Fitting a nanobody to an archaeal DUF7718 protein

A lysine near the end of one of the target's strands sits surrounded by nanobody framework, with a tyrosine against its side and acidic groups near its charge. The target is a DUF7718 domain-containing protein from Archaea, possibly a single domain of it, and the binding site is made mostly of strands. All structures here are models, so every effect on binding is a prediction and not a measurement.

Target sequence: MADRERQQSWSEFLDSKRENILFVRFVFSQDFKSVEEFAVIYVSIMDDKTRQILRYDCSVFEGVHVHQFYKKPLAKKYLKMEKSFDAIEELVRTVREKWAVFLSEFKENRYI

Starting nanobody: EVQLVESGGGLVQAGGSLRLSCVASGITISGRFLAWYRQPPGNERDWVATITSGGTTYADSVKGRFTVSRDNAKNTLYLQMNSLEPEDTATYYCWDLEKDIWGQGTLVTVSS

A model of the two together, with the target as the first chain:
């Protein structure tokens, strides 16, 4: 196949009820040796909706940053990280370890 | 430009089946976080089902009756709806997480 897919994605459920989902997407560089774009997104299904709680992403033109939907006011912060598989692994680990804390803060801030 | 177009809705008797389609253009659906929602008459849009590369998850009200799937070659998302009940009457929408885009909807009416 001449059109090898440069975009890859995977997801996992963070809980047994399948209400909390980690979604990861990344784009290989043209030579498939590095990462040029990625997103690491934590989504919670609540109140009959899919809610984005936290999003890490970057693009060809923008460095790694985070959207913290659980904060008031909503926050976007640039991170000192390279666009790499190591960065993706670190961010995935952060979500795996802390998703429940992020969710708790999201729920608390929605009542305010 | 990115578009999602739903089809396959119609009138069906309770206990019947329908398959809804959502054809995407401007994005490749492979590996994306995609969802079906439905909006009963006079009500808000409620989440129905999500498909990601890591699996599927369903609202409790449709578990065991509905199946979400995708055909990457046709760039199409499906919702197979079996054992339909009058309470399933709604306009059904597909939705893409990353682009935050919706289709126009397709109406499903389940008669008793």
């Amino acid at each position: 196949m001449a059109d090898r897919e440069r975009q890859q994605s995977w997801s996992e459920f963070l809980d047994s009820k399948r209400e909390n989902i980690l979604f990861v997407r990344f784009v290989f560089s043209q030579d498939f040796k590095s990462v040029e774009e990625f997103a690491v997104i934590y989504v919670s299904i609540m109140d009959d909706k899919t809610r984005q709680i936290l999003r890490y992403d970057c693009s060809v033109f923008e460095g790694v940053h985070v959207h913290q939907f659980y904060k008031k006011p909503l926050a976007k912060k640039y991170l000192k990280m390279e666009k790499s598989f190591d960065a993706i692994e670190e961010l995935v680990r952060t979500v795996r370890e802390k998703w429940a804390v992020f969710l708790s803060e999201f729920k608390e801030n929605r009542y305010i | 430009e990115v578009q999602l177009v739903e089809s396959g809705g119609g009138l069906v008797q309770a206990g019947g089946s329908l398959r809804l389609s959502c054809v995407a253009s401007g994005i490749t659906i492979s590996g994306r976080f995609l969802a079906w929602y439905r909006q009963p008459p006079g009500n808000e849009r409620d989440w129905v089902a999500t498909i990601t590369s890591g699996g599927t998850t369903y609202a409790d009200s449709v578990k065991g009756r509905f199946t979400v799937s995708r055909d990457n070659a046709k760039n199409t998302l499906y919702l197979q709806m079996n054992s339909l009940e009058p309470e399933d009457t709604a306009t059904y929408y597909c939705w893409d997480l990353e682009k935050d885009i919706w289709g126009q909807g397709t109406l499903v009416t389940v008669s008793s």

Numbering runs sequentially along each chain, with no antibody scheme. That lysine is the target's Lys49, met by the binder's Tyr37, Glu44, Arg45 and Asp46. Elsewhere, CDR1 touches the target's Ser9 and a hydrophobic patch around Phe23, CDR2 lies along Ser11 and Phe13, and CDR3 reaches Ile41 and Arg25. Each design edits the current lead and is compared with it, beginning with the starting nanobody.

What does G54L do in CDR2? The design is predicted to bind far worse. The binder's Gly54 makes a backbone hydrogen bond to the target's Ser11, and with leucine there the complex has no reliable pose. Glycine may allow a close approach or a backbone bend that leucine cannot.

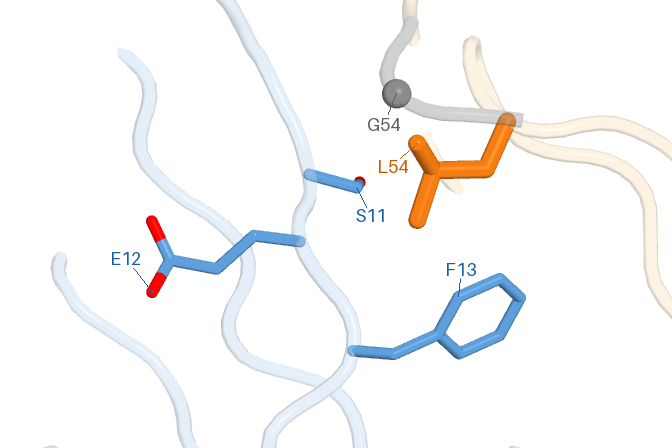
G54L beside the target's Ser11, Glu12 and Phe13, with the old side chain gray, the new one orange and target residues blue. The close-ups each come from a single predicted structure, whose polar contacts are dashed; the text goes by what most predictions agree on, which may be fewer bonds.

How does E98Q fare in CDR3? Computed binding goes down sharply. The binder's Glu98 rests against the target's Phe23 and Arg25, forming a salt bridge with the arginine, while the glutamine version finds no convincing placement. Glutamine has nearly the same shape, which suggests that the negative charge is what matters.

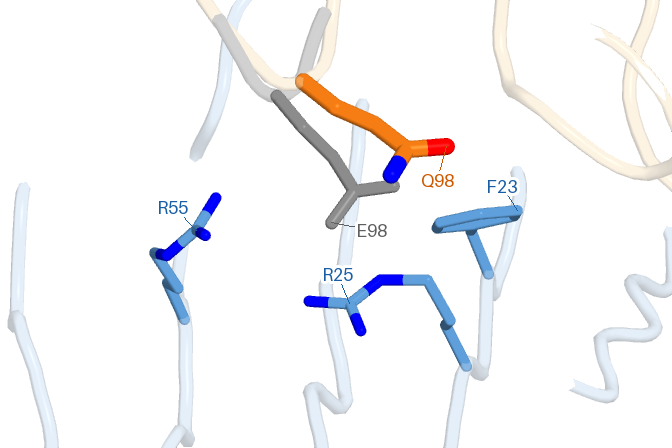
E98Q laid onto the earlier pose, near the target's Phe23, Arg25 and Arg55.

What happens with T52N in CDR2? It is predicted to be severely damaging. The binder's Thr52 both lies against the target's Ser11 and hydrogen bonds to it. Asparagine can also make hydrogen bonds, but its polar atoms sit farther out, and the model no longer settles on a pose.

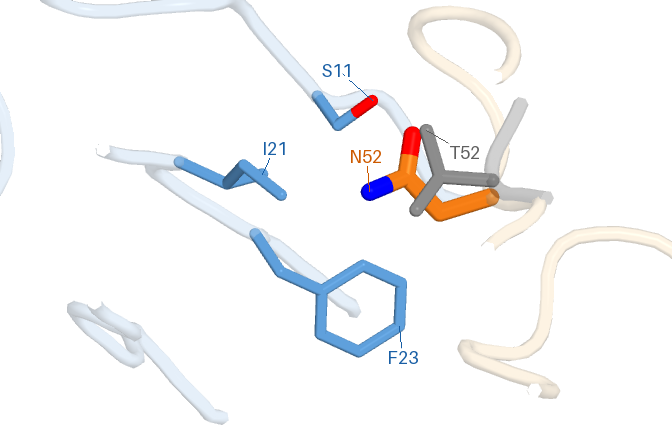
T52N laid onto the earlier pose, near the target's Ser11, Ile21 and Phe23.

What about S53D, one residue along? This design is expected to be a much stronger binder and becomes the current lead. The binder's Ser53 hydrogen bonds to the backbone of the target's Ser11, whereas Asp53 only brushes Ser9 and Ser11. The contacts do not explain the gain. The designs that follow all carry Asp53.

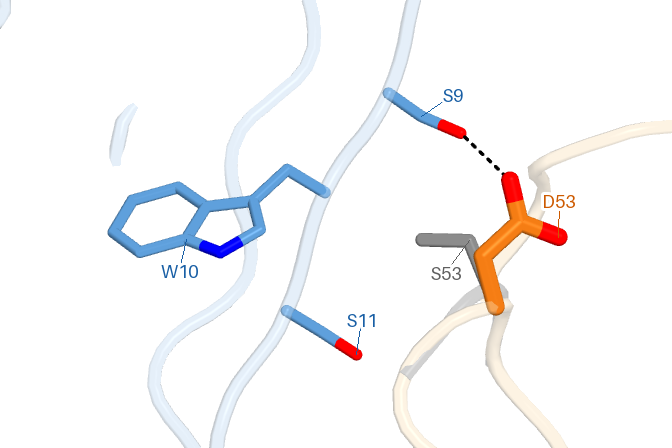
S53D beside the target's Ser9, Trp10 and Ser11.

Where does G55N in CDR2 leave the design? It is predicted to bind much worse. The binder's Gly55 only grazes the target's Phe13, and Asn55 adds a hydrogen bond to the backbone of Ser11. But neighboring Gly54 loses its own bond to Ser11, and the framework's Tyr37 and Trp47 lose their packing on the target's Lys49 and Asp48, respectively. New contacts with Gln7, Phe23 and Ile41 apparently do not make up for the shift.

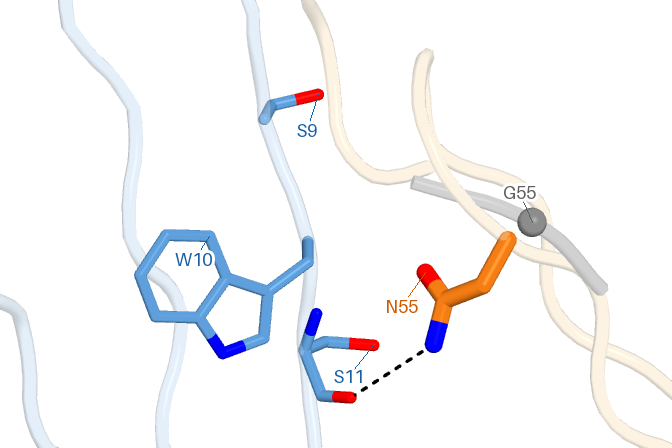
G55N near the target's Ser9, Trp10 and Ser11, with the old binder laid onto the new pose.

How does T28I play out in CDR1? Computed binding goes down. The binder's Thr28 has no consistent contact with the target, while Ile28 lies against Arg4 on a target helix. The added contact does not account for the decline, though a hydrophobic side chain may be a poor match for this charged edge of the site.

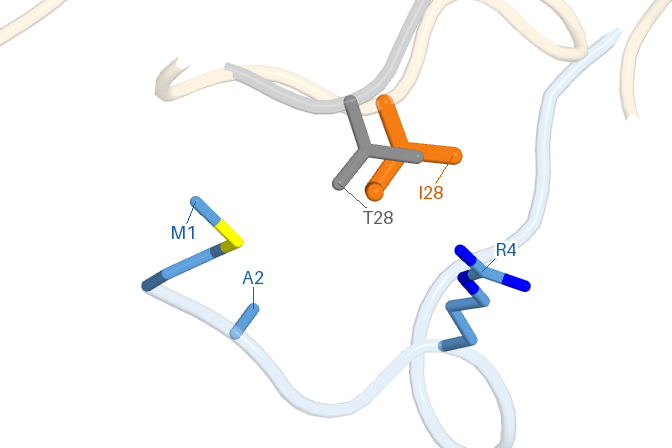
T28I beside the target's Met1, Ala2 and Arg4.

What does the charge reversal E98R do? It is predicted to be very harmful. A positive side chain replaces the glutamate that pairs with the target's Arg25, and no dependable pose emerges. Repulsion is plausible, but since neutral glutamine also fares badly, losing the salt bridge may be enough.

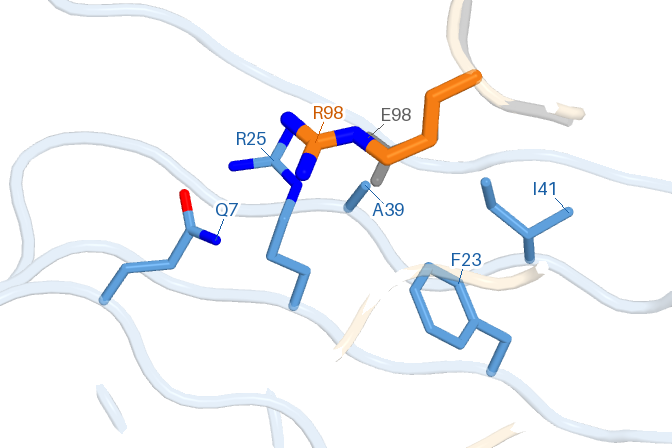
E98R laid onto the earlier pose, near the target's Gln7, Phe23, Arg25, Ala39 and Ile41.

How does G55Q, with its longer amide, turn out? The design is expected to be a far weaker binder. Where glycine skims the target's Phe13, Gln55 hydrogen bonds to the Ser11 backbone. The losses match those with asparagine: the binder's Gly54 lets go of Ser11, and framework packing on Lys49 and Asp48 loosens. Extra reach seems to change little.

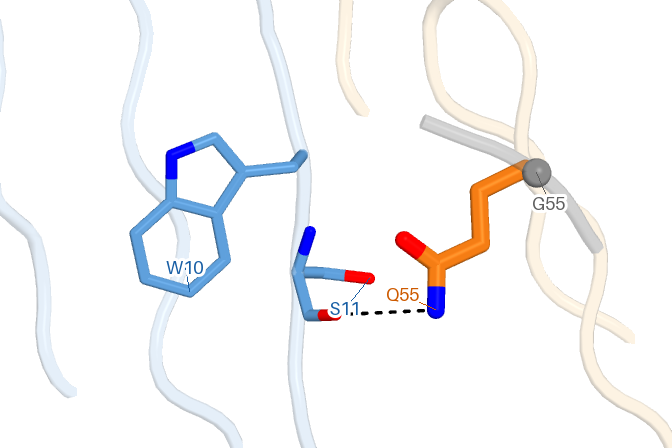
G55Q near the target's Trp10 and Ser11, with the old binder laid onto the new pose.

What comes of placing a ring in CDR2 with G54F? Computed binding drops steeply. As with leucine, a design anchored in part by the glycine's backbone bond to the target's Ser11 gives way to one with no trustworthy pose. There is probably little room for bulk this close to the strand.

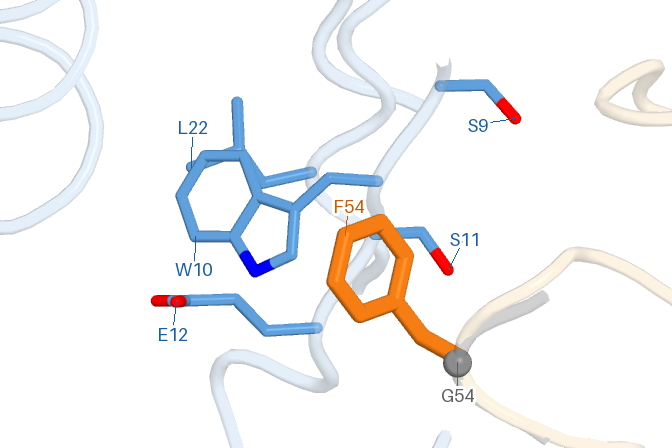
G54F laid onto the earlier pose, near the target's Ser9, Trp10, Ser11, Glu12 and Leu22.

What is the effect of G31P in CDR1? It is predicted to be highly damaging. The binder's Gly31 makes a backbone hydrogen bond to the target's Ser9, while Pro31 has only glancing contact with Gln7, Ser9, Phe23 and Arg25. In CDR2, Thr56 and Thr57 also lose their hydrogen bonds to the target's Arg18. Proline restricts the backbone, and may reshape the loop enough to shift the whole binder.

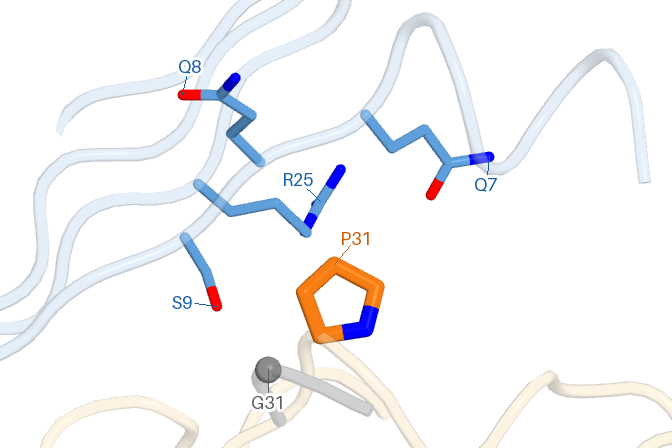
G31P beside the target's Gln7, Gln8, Ser9 and Arg25.

And the smaller step of G54S? This design is predicted to bind worse, though by less than with leucine or phenylalanine. In place of glycine's backbone bond, Ser54 hydrogen bonds to the target's Ser11 and sits against it. Even a small side chain that keeps the contact carries a cost, so glycine's flexibility may count alongside its size.

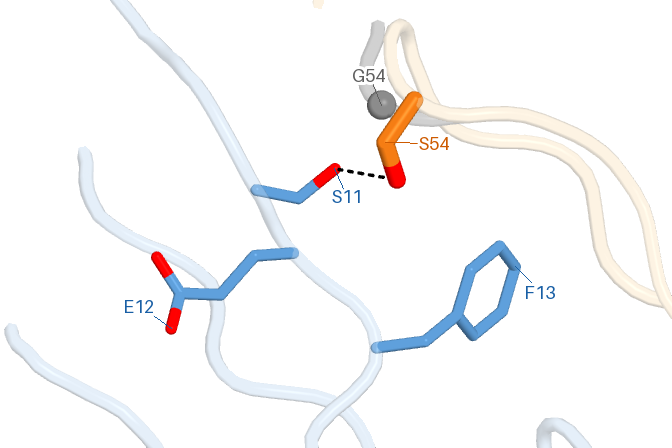
G54S beside the target's Ser11, Glu12 and Phe13.

What follows from trimming the threonine with T52A? Computed binding falls a long way. Ala52 has no hydroxyl to bond with the target's Ser11 and hardly reaches it. The binder's Asp53 picks up contacts with Trp10 and Ser11, while Tyr37 stops packing on Lys49. The neighbor's new contacts do not appear to replace what threonine supplies.

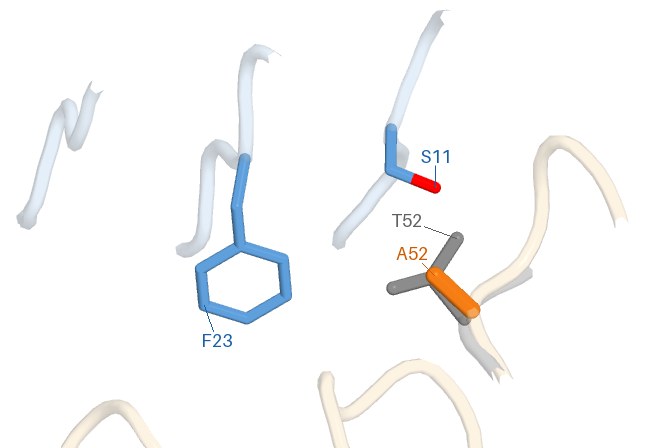
T52A beside the target's Ser11 and Phe23.

How does the design respond to L97A in CDR3? It is expected to be a much weaker binder. The binder's Leu97 nestles against the target's Ile41, Val43 and Gln52, and the alanine version cannot be placed with confidence. A methyl group is likely too short to cover this largely hydrophobic patch.

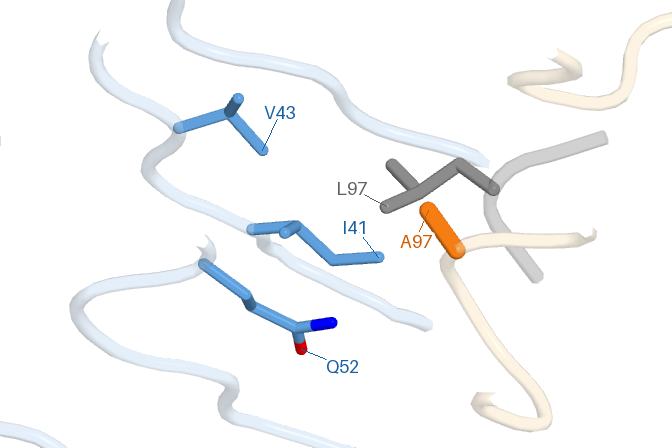
L97A beside the target's Ile41, Val43 and Gln52.

What does T52I, which keeps threonine's branched shape, bring? It is predicted to be strongly harmful. Ile52 spreads across the target's Ser11, Glu12, Phe13 and Ile21 but cannot make threonine's side-chain hydrogen bond. The binder's Asp53 gains a backbone bond to Ser11 and Leu97 reaches Phe23, while Gly54 loses its bond to Ser11 and Tyr37 its packing on Lys49. Broader contact seems a poor trade for a well-placed hydroxyl.

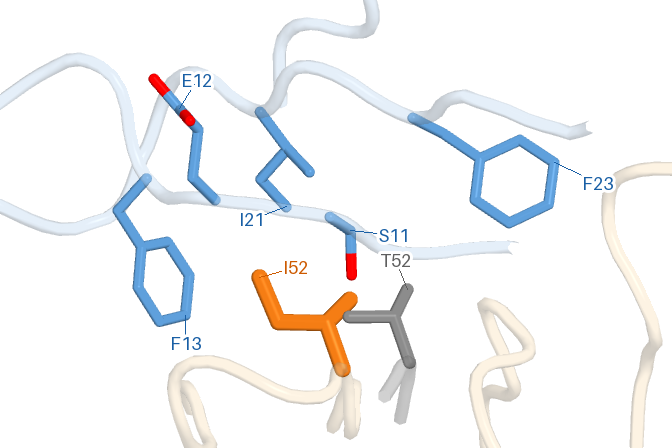
T52I beside the target's Ser11, Glu12, Phe13, Ile21 and Phe23.

What about an acid at the same spot, T52D? The design is predicted to bind far worse. Threonine's snug hydrogen bond to the target's Ser11 gives way to a complex with no clear pose. Taken with asparagine, alanine and isoleucine, this suggests that the position needs threonine's particular combination of compact shape and hydroxyl.

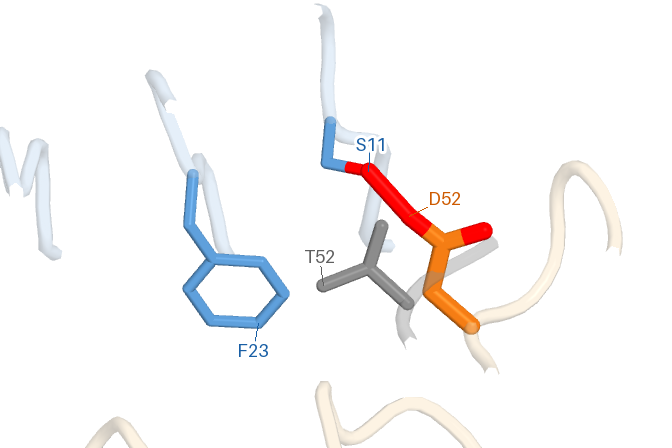
T52D laid onto the earlier pose, near the target's Ser11 and Phe23.

How does G55W fare beside the target's Phe13? Computed binding goes down heavily. Trp55 lies against Phe13 and Ile21 and hydrogen bonds to Ser11, far more contact than glycine makes, and the binder's Glu98 gains a backbone bond to the target's Arg55. Yet Gly54 again loses Ser11, and the framework's Asp46 and Trp47 lose packing on Asp48 and Thr50, respectively. The ring's local fit appears to come at the expense of the wider interface.

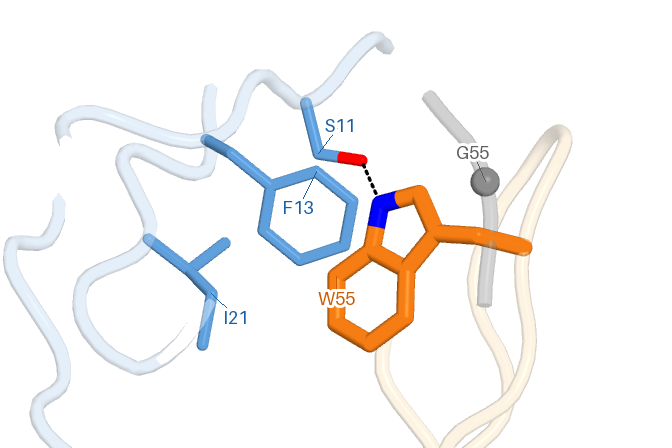
G55W beside the target's Ser11, Phe13 and Ile21.

What changes with G55S? It is predicted to be very damaging. Ser55 presses on the target's Phe13, which glycine only skims, and hydrogen bonds to Ser11. Contacts appear with the target's Gln7, Phe23 and Arg55, but the binder's Asp46 loses its salt bridge to Lys49 and Trp47 its packing there. Every replacement tried at position 55, small or large, breaks the Gly54 bond to Ser11, which points to a loop shape that depends on glycine.

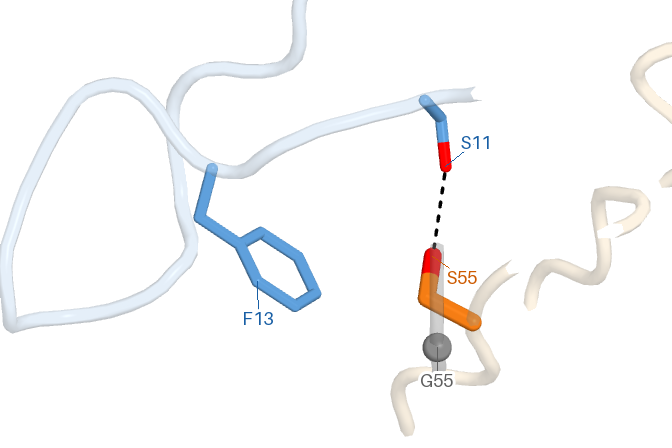
G55S beside the target's Ser11 and Phe13.

What does G31L do in CDR1? It is predicted to be advantageous, and the design becomes the current lead. Glycine's backbone bond to the target's Ser9 is replaced by leucine lying along Gln7, Gln8 and Ser9. The binder's Asp53 now also rests on Trp10 and hydrogen bonds to both the backbone and side chain of Ser11. Since proline and leucine each give up the Ser9 bond, the difference may be that leucine covers the strand without locking the loop's backbone.

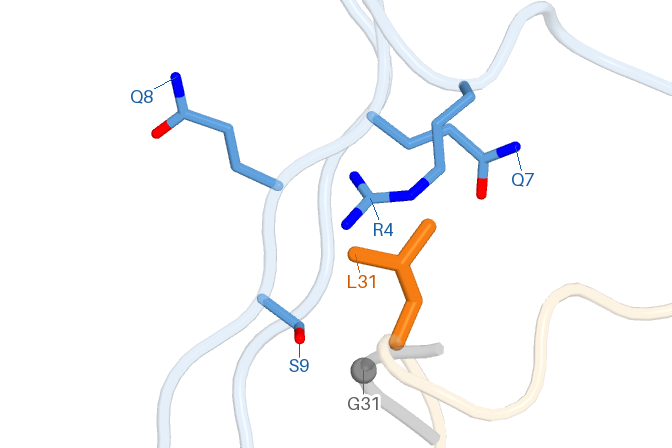
G31L beside the target's Arg4, Gln7, Gln8 and Ser9.

The best design overall is G31L/S53D, which has a confidently modeled interface and is predicted to bind far better than the starting nanobody.

Final nanobody: EVQLVESGGGLVQAGGSLRLSCVASGITISLRFLAWYRQPPGNERDWVATITDGGTTYADSVKGRFTVSRDNAKNTLYLQMNSLEPEDTATYYCWDLEKDIWGQGTLVTVSS

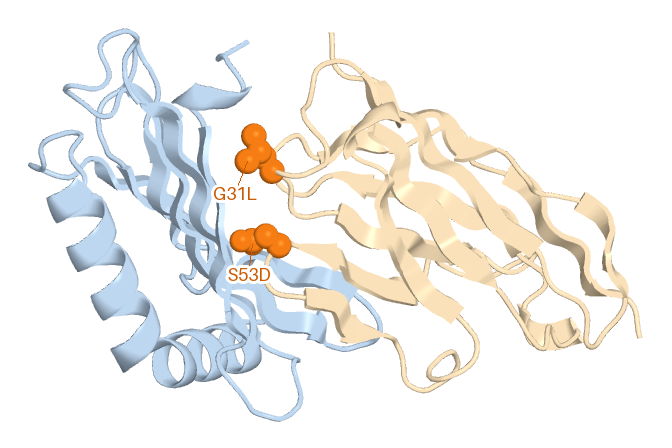
The whole final complex, with the target pale blue, the binder pale orange and the side chains that differ from the start as orange spheres.

So what does this target want from a binder? Around its Ser11, the predictions favor a compact CDR2: threonine at 52 for a close hydrogen bond, aspartate at 53, and glycine at both 54 and 55. Along the target's Gln7 to Ser9, they favor leucine at binder position 31. In CDR3, they favor a leucine-sized hydrophobic side chain at 97 against Ile41 and Val43, and a negative charge at 98 facing Arg25.

The binder's Phe33 covers the target's Ile21, Phe23 and Val43, and its Thr56 and Thr57 bond to Arg18. The framework's Tyr37 and Glu44 through Trp47, together with Trp95 of CDR3, hold the target's Asp48 to Thr50. These positions go unedited, so their importance is inferred from the models alone.

The predictions argue against side chains at 54 or 55, replacing Thr52, proline at 31, isoleucine at 28, shrinking Leu97 and removing the charge at 98. They also caution against judging an edit by its new contacts alone, since several that add contacts here loosen others and are expected to weaken binding.